Mutating a minibinder against an Actinomadura TetR/AcrR family protein

The target was a TetR/AcrR family transcriptional regulator C-terminal domain-containing protein from Actinomadura. The sequence used may represent just one domain of it.

Target sequence: MPEAGRDQRADAIDLMSGWRRTMLDHPWSAAILGGRPLLGPNVLARTDFLYATLATTGLAGARLATAAYAVAIYVIGSALMQVGAQDGTSGAAEHLARSRDLYPALAEHGHLDDGDWDAAFVQGLDYLLDGIGAVTSR

Starting design, an 89-residue minibinder: MSYSEEALKKLEDLFDGKASNEEAVEFGQSLLDYAENLDPKNKKKLKKVVDDLMYYAALMIIDGFDEEQREEVKEKAKKDKEELKKLIQ

The two are predicted to dock like this:
Amino acid sequence: MPEAGRDQRADAIDLMSGWRRTMLDHPWSAAILGGRPLLGPNVLARTDFLYATLATTGLAGARLATAAYAVAIYVIGSALMQVGAQDGTSGAAEHLARSRDLYPALAEHGHLDDGDWDAAFVQGLDYLLDGIGAVTSR
Amino acid sequence: MSYSEEALKKLEDLFDGKASNEEAVEFGQSLLDYAENLDPKNKKKLKKVVDDLMYYAALMIIDGFDEEQREEVKEKAKKDKEELKKLIQ
């Protein structure tokens, strides 16, 4: 079962990465769309492909919709957080440096502002898809 | 060219996908700054119109609309474009 879905999973990751790339290439558009429904025909076609991919794991009905929402929220949220961080007004890194005794786990492990956003996105998407797959094997 | 004429040309460029990211941000910010000079009723109207027009433009880009799809959105946005014209005269 996991092996049978591997090429479909790779296609889904590529599709979600492309969607993220479009938002990053148009940061003003991503910022505007983050709080509003994406009901364009091409977004709906991409969403339908994601549903079909997740369905190969055995998900159906409300569980499938939940899994698709989780993936979509992750894609949109990661793009928006990166756009917001690159806007440069938060002062988050400076604030955390001054507060390291209050937040020792953050001080020890860091956060995405200084990291490789692309690698982190794919890794997080893998975590999410693995978790979705583990649910269906129960 | 008047402020109104200039803004409408920038909107046209935005809907045609010809605006840079900087130009798009400046368009929206300029109109929001203009709105601060209006009475409360018209300020609210202009902010709503700008929000809707920017949403349509952003959707066309992120979704990847083709020419026909863009023309449909321009028709839906016609009322907002006319309201923009009235508010920034």

The site combined helical target residues, including W28, S29, I32 and L33, with a loop running from R36 to G40 and the helical residues P41 to V43 just beyond it. The binder initially met this surface mainly through helix 3, with further contacts from helices 1 and 2 and the loop after helix 3.

All structures were computed, as was every judgment of whether a mutation strengthened, weakened or preserved binding; nothing was measured. Each mutant was made from the current lead, the best design up to that point, and compared with it. Mutations always refer to the binder.

1. I62L, in helix 3, was predicted to leave binding about the same. Leucine kept isoleucine's contacts with target T22, M23, S29 and L33 and also reached L38, while binder A58 lost touch with target L33. This largely nonpolar patch appeared to accept either isomer. The starting design remained the current lead.

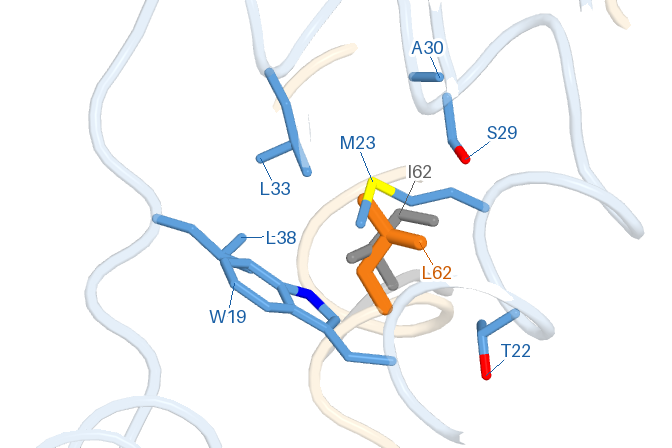
I62L, with the old side chain in gray, the new one in orange and target residues, including T22, M23, L33 and L38, in blue. Dashes in these pictures mark polar contacts in a single prediction; the description keeps to bonds found in a majority of the models.

2. A58K, in helix 3, was computed to be unfavorable and was dropped. Alanine's methyl group had nestled among target W28, S29, I32 and L33. The mutant could not be placed reliably on the target, but a long, charged lysine probably fitted poorly in so close and hydrophobic a space.

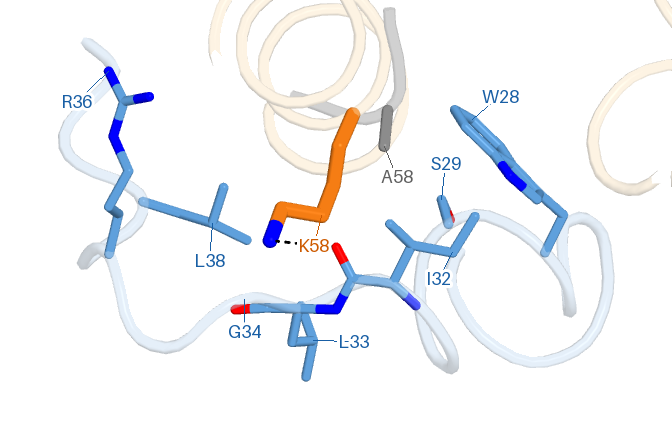
A58K among target W28, S29, I32 and L33.

3. D63Y, at the end of helix 3, had little predicted effect and was not kept. Aspartate had hydrogen-bonded to target N42 and the backbone of V43. Tyrosine lay against target W19 and R46 instead, and binder G64 and F65 lost their contacts with target G40 to N42. New aromatic packing may have offset the lost interactions.

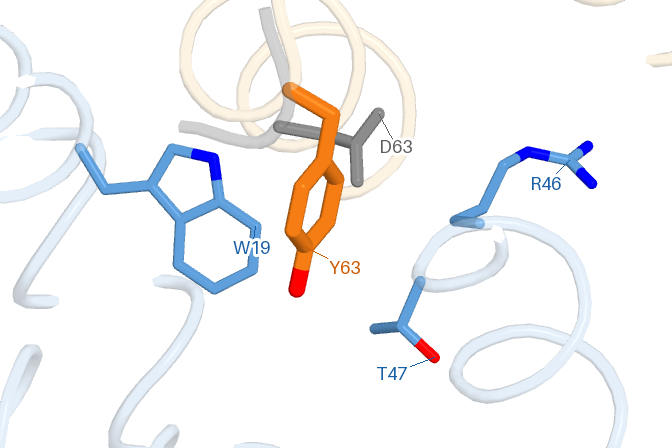
D63Y near target W19, R46 and T47, with the old binder superimposed on the new pose.

4. Q69G, in helix 4, was predicted to improve binding. Glutamine had only grazed target P41 and N42, and glycine made no consistent contact. Elsewhere, binder I62 gained target W19 and lost S29, while binder Y55 and F65 also gave up some packing. These shifts did not clearly explain the gain. The mutant became the current lead.

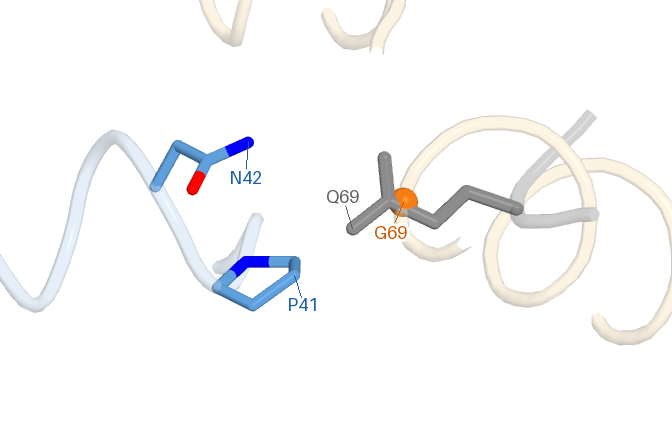
Q69G beside target P41 and N42.

5. E72H, in helix 4, was computed to be roughly neutral. Glutamate had no stable partner on the target, whereas histidine rested against target P41. Binder A57 and F65 also gained contacts, but binder I62 lost target W19. An added contact thus did not guarantee a better prediction, and E72 was retained.

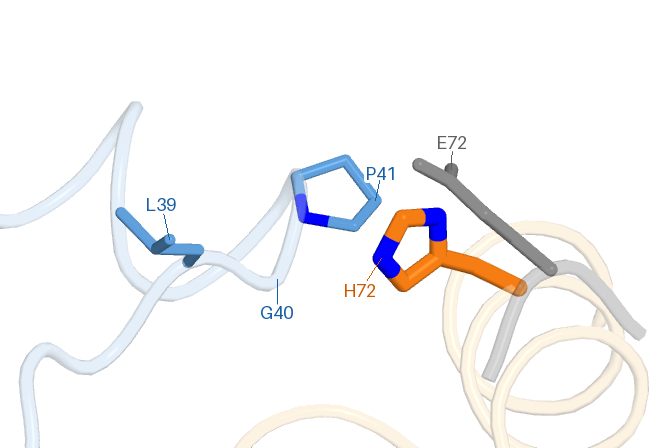
E72H near target L39, G40 and P41.

6. Y55F, in helix 3, gave a mutant predicted to bind more tightly. Tyrosine had leaned on target R36 and hydrogen-bonded to the backbone of P37. Phenylalanine, lacking the hydroxyl, gave up that bond but contacted target I32 and L38 as well as R36. The ring may have settled better among nonpolar neighbors once it had no polar group to satisfy. Y55F joined Q69G in the current lead.

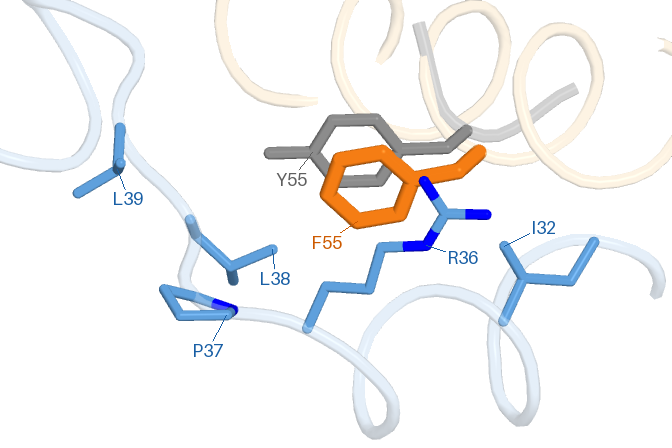
Y55F with target I32, R36, P37 and L38.

7. A24G, in helix 2, was predicted to impair binding greatly and was discarded. Alanine had sat against target W28, which glycine scarcely reached. Removing the methyl group probably left the indole ring less well covered, and glycine's flexibility may also have destabilized the helix.

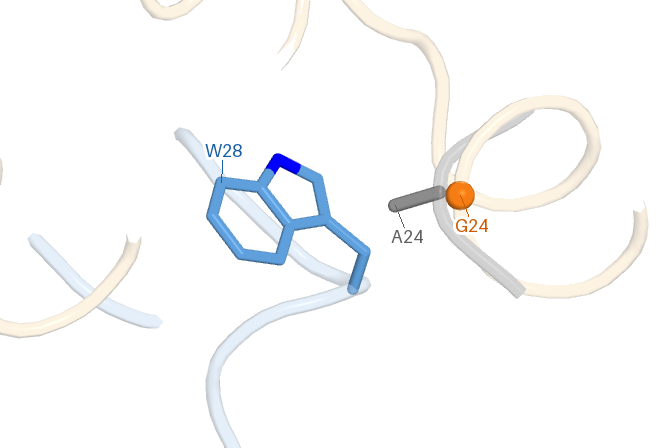
A24G next to target W28, with the old binder superimposed on the new pose.

8. For I62L+G69S, in helices 3 and 4, the predicted effect was positive. Leucine preserved the contacts with target W19, T22, L33 and V43 and added a hydrogen bond from its backbone to R46. Serine, like glycine, only brushed target P41 and N42. Farther away, binder N21 exchanged a hydrogen bond to the backbone of target W28 for bonds to that residue's side chain and the D25 backbone. Binder V25 came against target W28 as binder A57 eased away. I62L alone had been neutral in an earlier background and G69S was not tested alone, so neither could take the credit. Both entered the current lead.

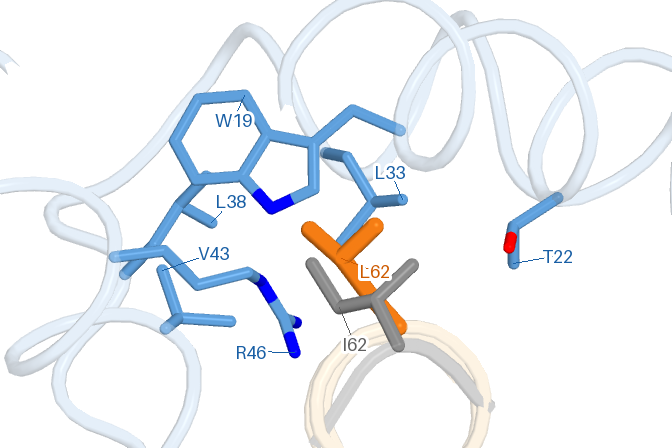
I62L among target W19, T22, L33, V43 and R46.

9. A58Q+L59F, both in helix 3, was computed to be strongly unfavorable, and neither mutation was kept. Binder A58 had fitted against target W28, S29 and L33, and binder L59 against target L38 and G40. No dependable bound structure emerged. Both replacements added bulk, so crowding was plausible, but their effects could not be separated.

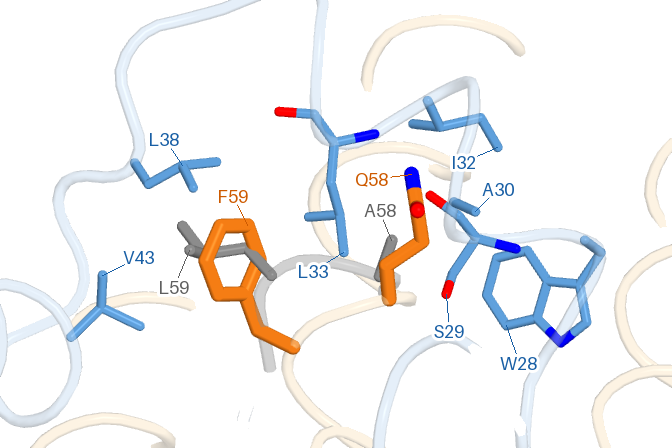
A58Q+L59F overlaid on the earlier design's pose, near target W28, S29, L33 and L38.

10. The mutant L62H+E68M was predicted to bind much more weakly and was set aside. Histidine hydrogen-bonded to target S29 and reached M23, but lost leucine's contacts with W19, V43 and R46. At binder position 68, a marginal contact with target P41 disappeared. The binder also shifted, disturbing the hydrogen bonds of its N21. A polar ring in a hydrophobic patch was a plausible cause, although E68M could have contributed.

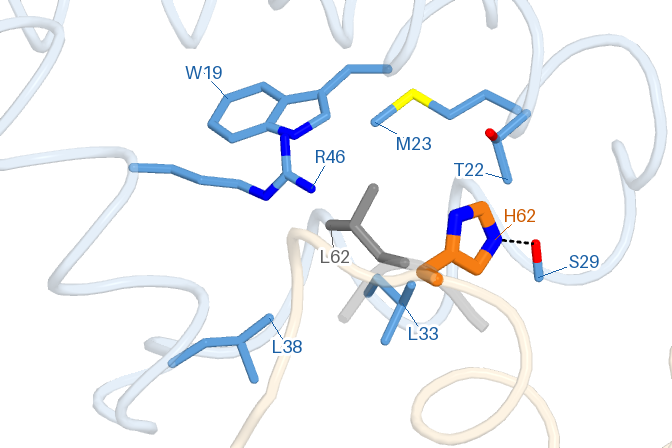
L62H with target W19, T22, M23, S29 and L33.

11. A58L had a strongly negative predicted effect and was not adopted. Alanine had adjoined target W28, S29 and L33, whereas the mutant's placement was uncertain. Because leucine is nonpolar, the result suggested that size mattered here even without lysine's charge.

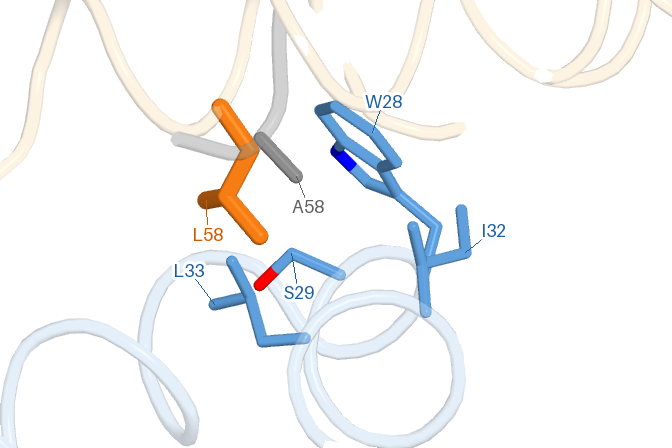
A58L overlaid on the earlier design's pose, beside target W28, S29, I32 and L33.

12. I61R, in helix 3, was predicted to impair binding severely. Isoleucine had supplied a compact nonpolar surface against target H26 and W28. Arginine's contacts could not be modelled with confidence, but its length and charge probably suited those aromatic neighbors poorly. The current lead kept I61.

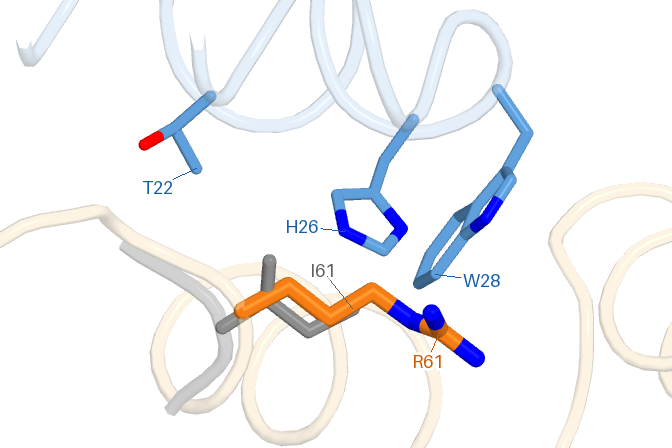
I61R overlaid on the earlier design's pose, near target T22, H26 and W28.

13. F55I was computed to be highly unfavorable, so phenylalanine stayed. Its ring had spanned target I32, R36 and L38, and the mutant yielded no trustworthy complex. Hydrophobicity alone seemed insufficient: isoleucine is shorter, branches near the backbone and lacks a flat face to lay against arginine.

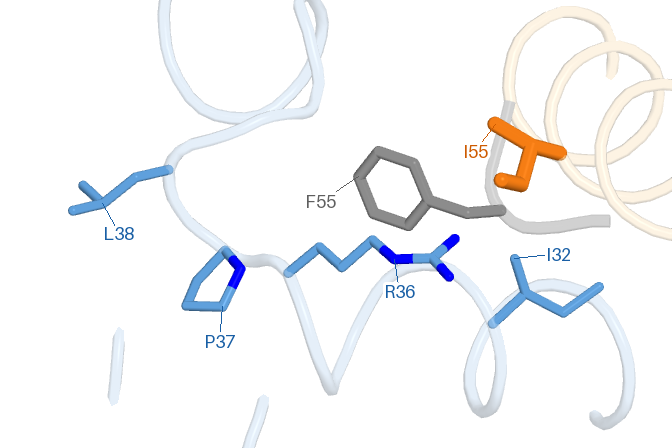
F55I beside target I32, R36, P37 and L38.

14. With N21R, in helix 2, the binder was predicted to bind far more weakly. Asparagine had hydrogen-bonded to target H26, W28 and the backbone of D25. Arginine instead touched target P27 and formed a salt bridge with D87, while binder V25 lost target W28. The new charge pair apparently could not replace the short-range polar network, and N21 was retained.

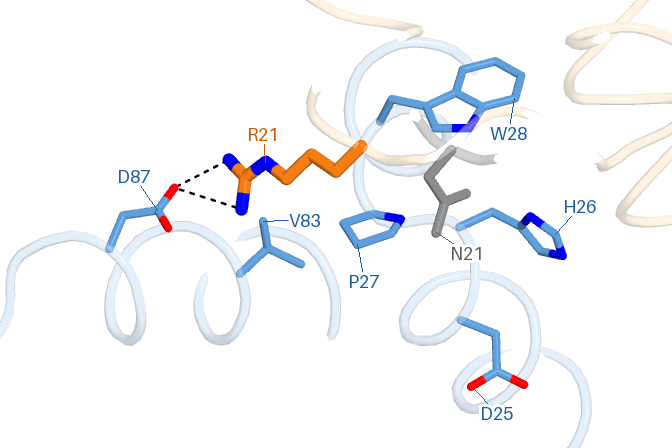
N21R with target D25, H26, P27, W28 and D87.

15. A58M was predicted to impair binding greatly and was discarded. No reliable arrangement showed what replaced alanine's contacts with target W28, S29 and L33. Methionine is unbranched and flexible, so the result strengthened the inference that this position had little room for a larger side chain.

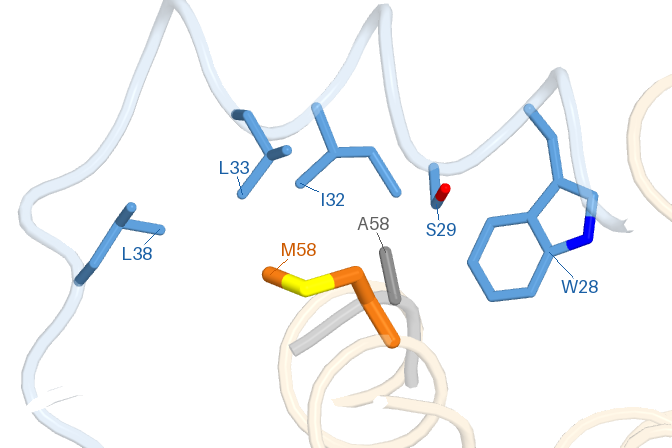
A58M among target W28, S29, I32 and L33.

16. For L62E, the predicted effect was strongly negative, and the current lead was unchanged. Leucine had occupied the patch formed by target W19, T22, L33 and V43. The mutant's bound geometry was unresolved, but burying a carboxylate there would probably have been costly, even with target R46 nearby.

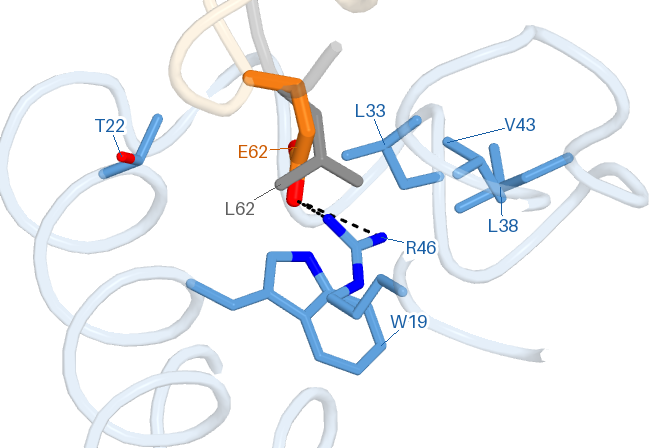
L62E near target W19, T22, L33, V43 and R46.

17. L62F+S69N was computed to be very unfavorable and was not carried forward. Phenylalanine kept leucine's partners and added target M23 and L38, asparagine settled against target P41, and binder D51 gained a salt bridge with target R36. However, binder N21 traded its bonds to the target's D25 backbone and W28 side chain for one to the W28 backbone, and binder V25 lost that tryptophan. Extra bulk at one end of the interface may have disturbed the other, though neither mutation was isolated.

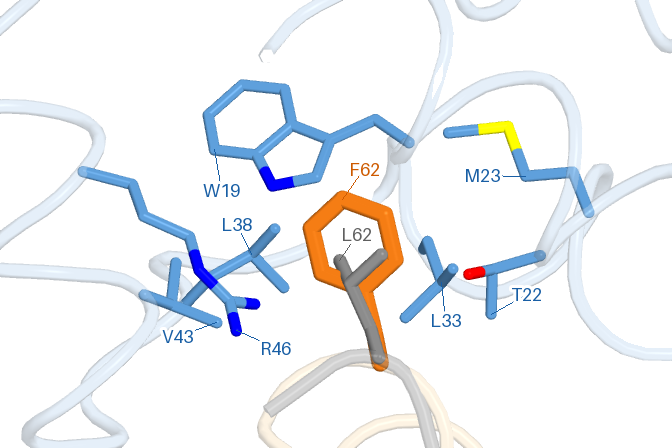
L62F among target W19, T22, M23, L33, L38 and V43.

18. A24L was predicted to impair binding, so alanine stayed. Leucine still contacted target W28, and binder N21 gained packing against target H26, so the contacts offered no clear explanation. Together with the larger predicted loss for glycine, this suggested that a methyl group was about the size that fitted.

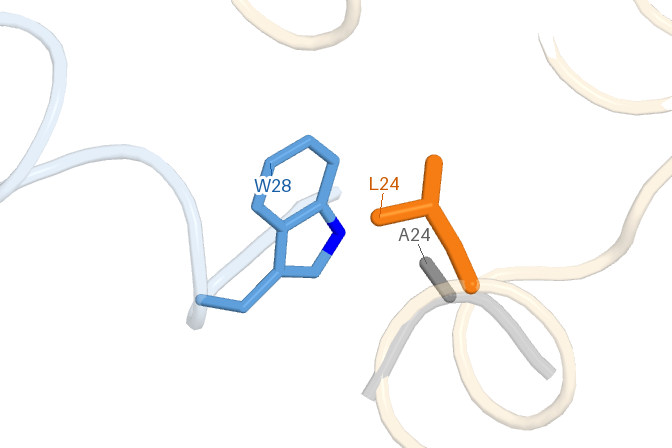
A24L beside target W28.

19. A57S, in helix 3, left predicted binding essentially unchanged and was not adopted. Alanine and serine each only skimmed target W28. Unlike neighboring binder position 58, this position seemed to lie at the rim of the interface, where a small hydroxyl made little difference.

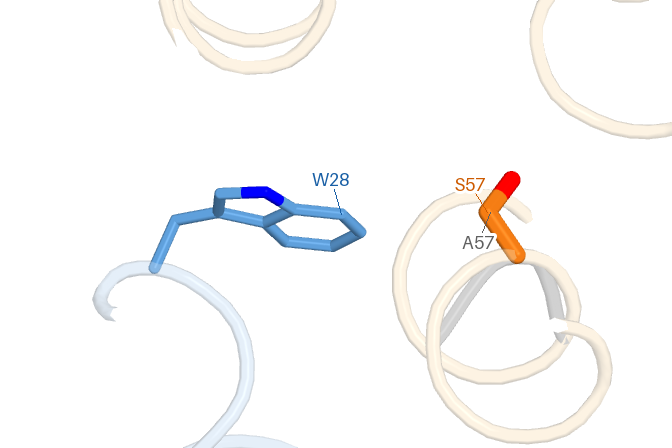
A57S next to target W28.

The best design overall was mutant 8, which carried Y55F+I62L+Q69S relative to the start, position 69 having passed through glycine. It was predicted to bind far more tightly than the starting design, and its interface was modelled with confidence.

Final sequence: MSYSEEALKKLEDLFDGKASNEEAVEFGQSLLDYAENLDPKNKKKLKKVVDDLMFYAALMILDGFDEESREEVKEKAKKDKEELKKLIQ

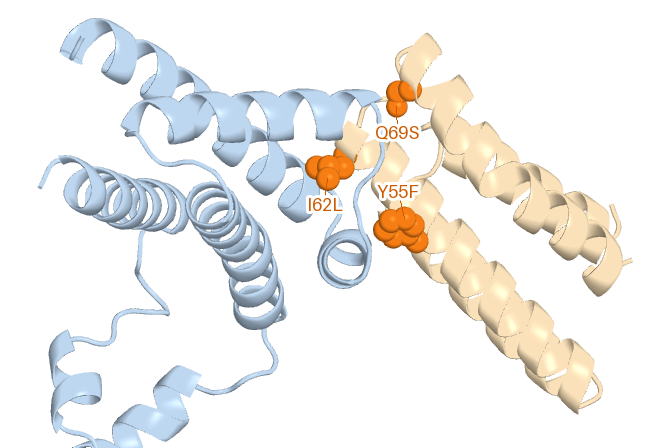
The whole final complex, with the target in pale blue, the binder in pale orange and side chains that differ from the start as orange spheres.

Against this target, the predictions favored a close fit around target W28, supplied by binder N21, A24, V25, M54, A58 and I61. They preferred a short hydrogen-bonding asparagine at 21, alanine at 24 and 58, and nonpolar isoleucine at 61. Along helix 3, they favored phenylalanine at 55, facing target I32, R36 and L38, and a medium-sized aliphatic residue at 62, facing target W19, T22, L33 and V43. Binder D52 formed a salt bridge with target R36 and binder L59 met target L38 and G40, though neither was tested on its own. Binder D63 hydrogen-bonded to target N42 and V43, yet that position, like 57 and 72, tolerated the one replacement tried.

The changes to avoid, according to the predictions, were larger residues at binder position 58, glycine or leucine at 24, arginine at 21 or 61, isoleucine in place of the ring at 55, and glutamate at 62. Histidine and phenylalanine at 62 were also suspect, although each was tested only alongside another mutation. Side chains that matched the available space generally fared better than those that simply reached more of the target.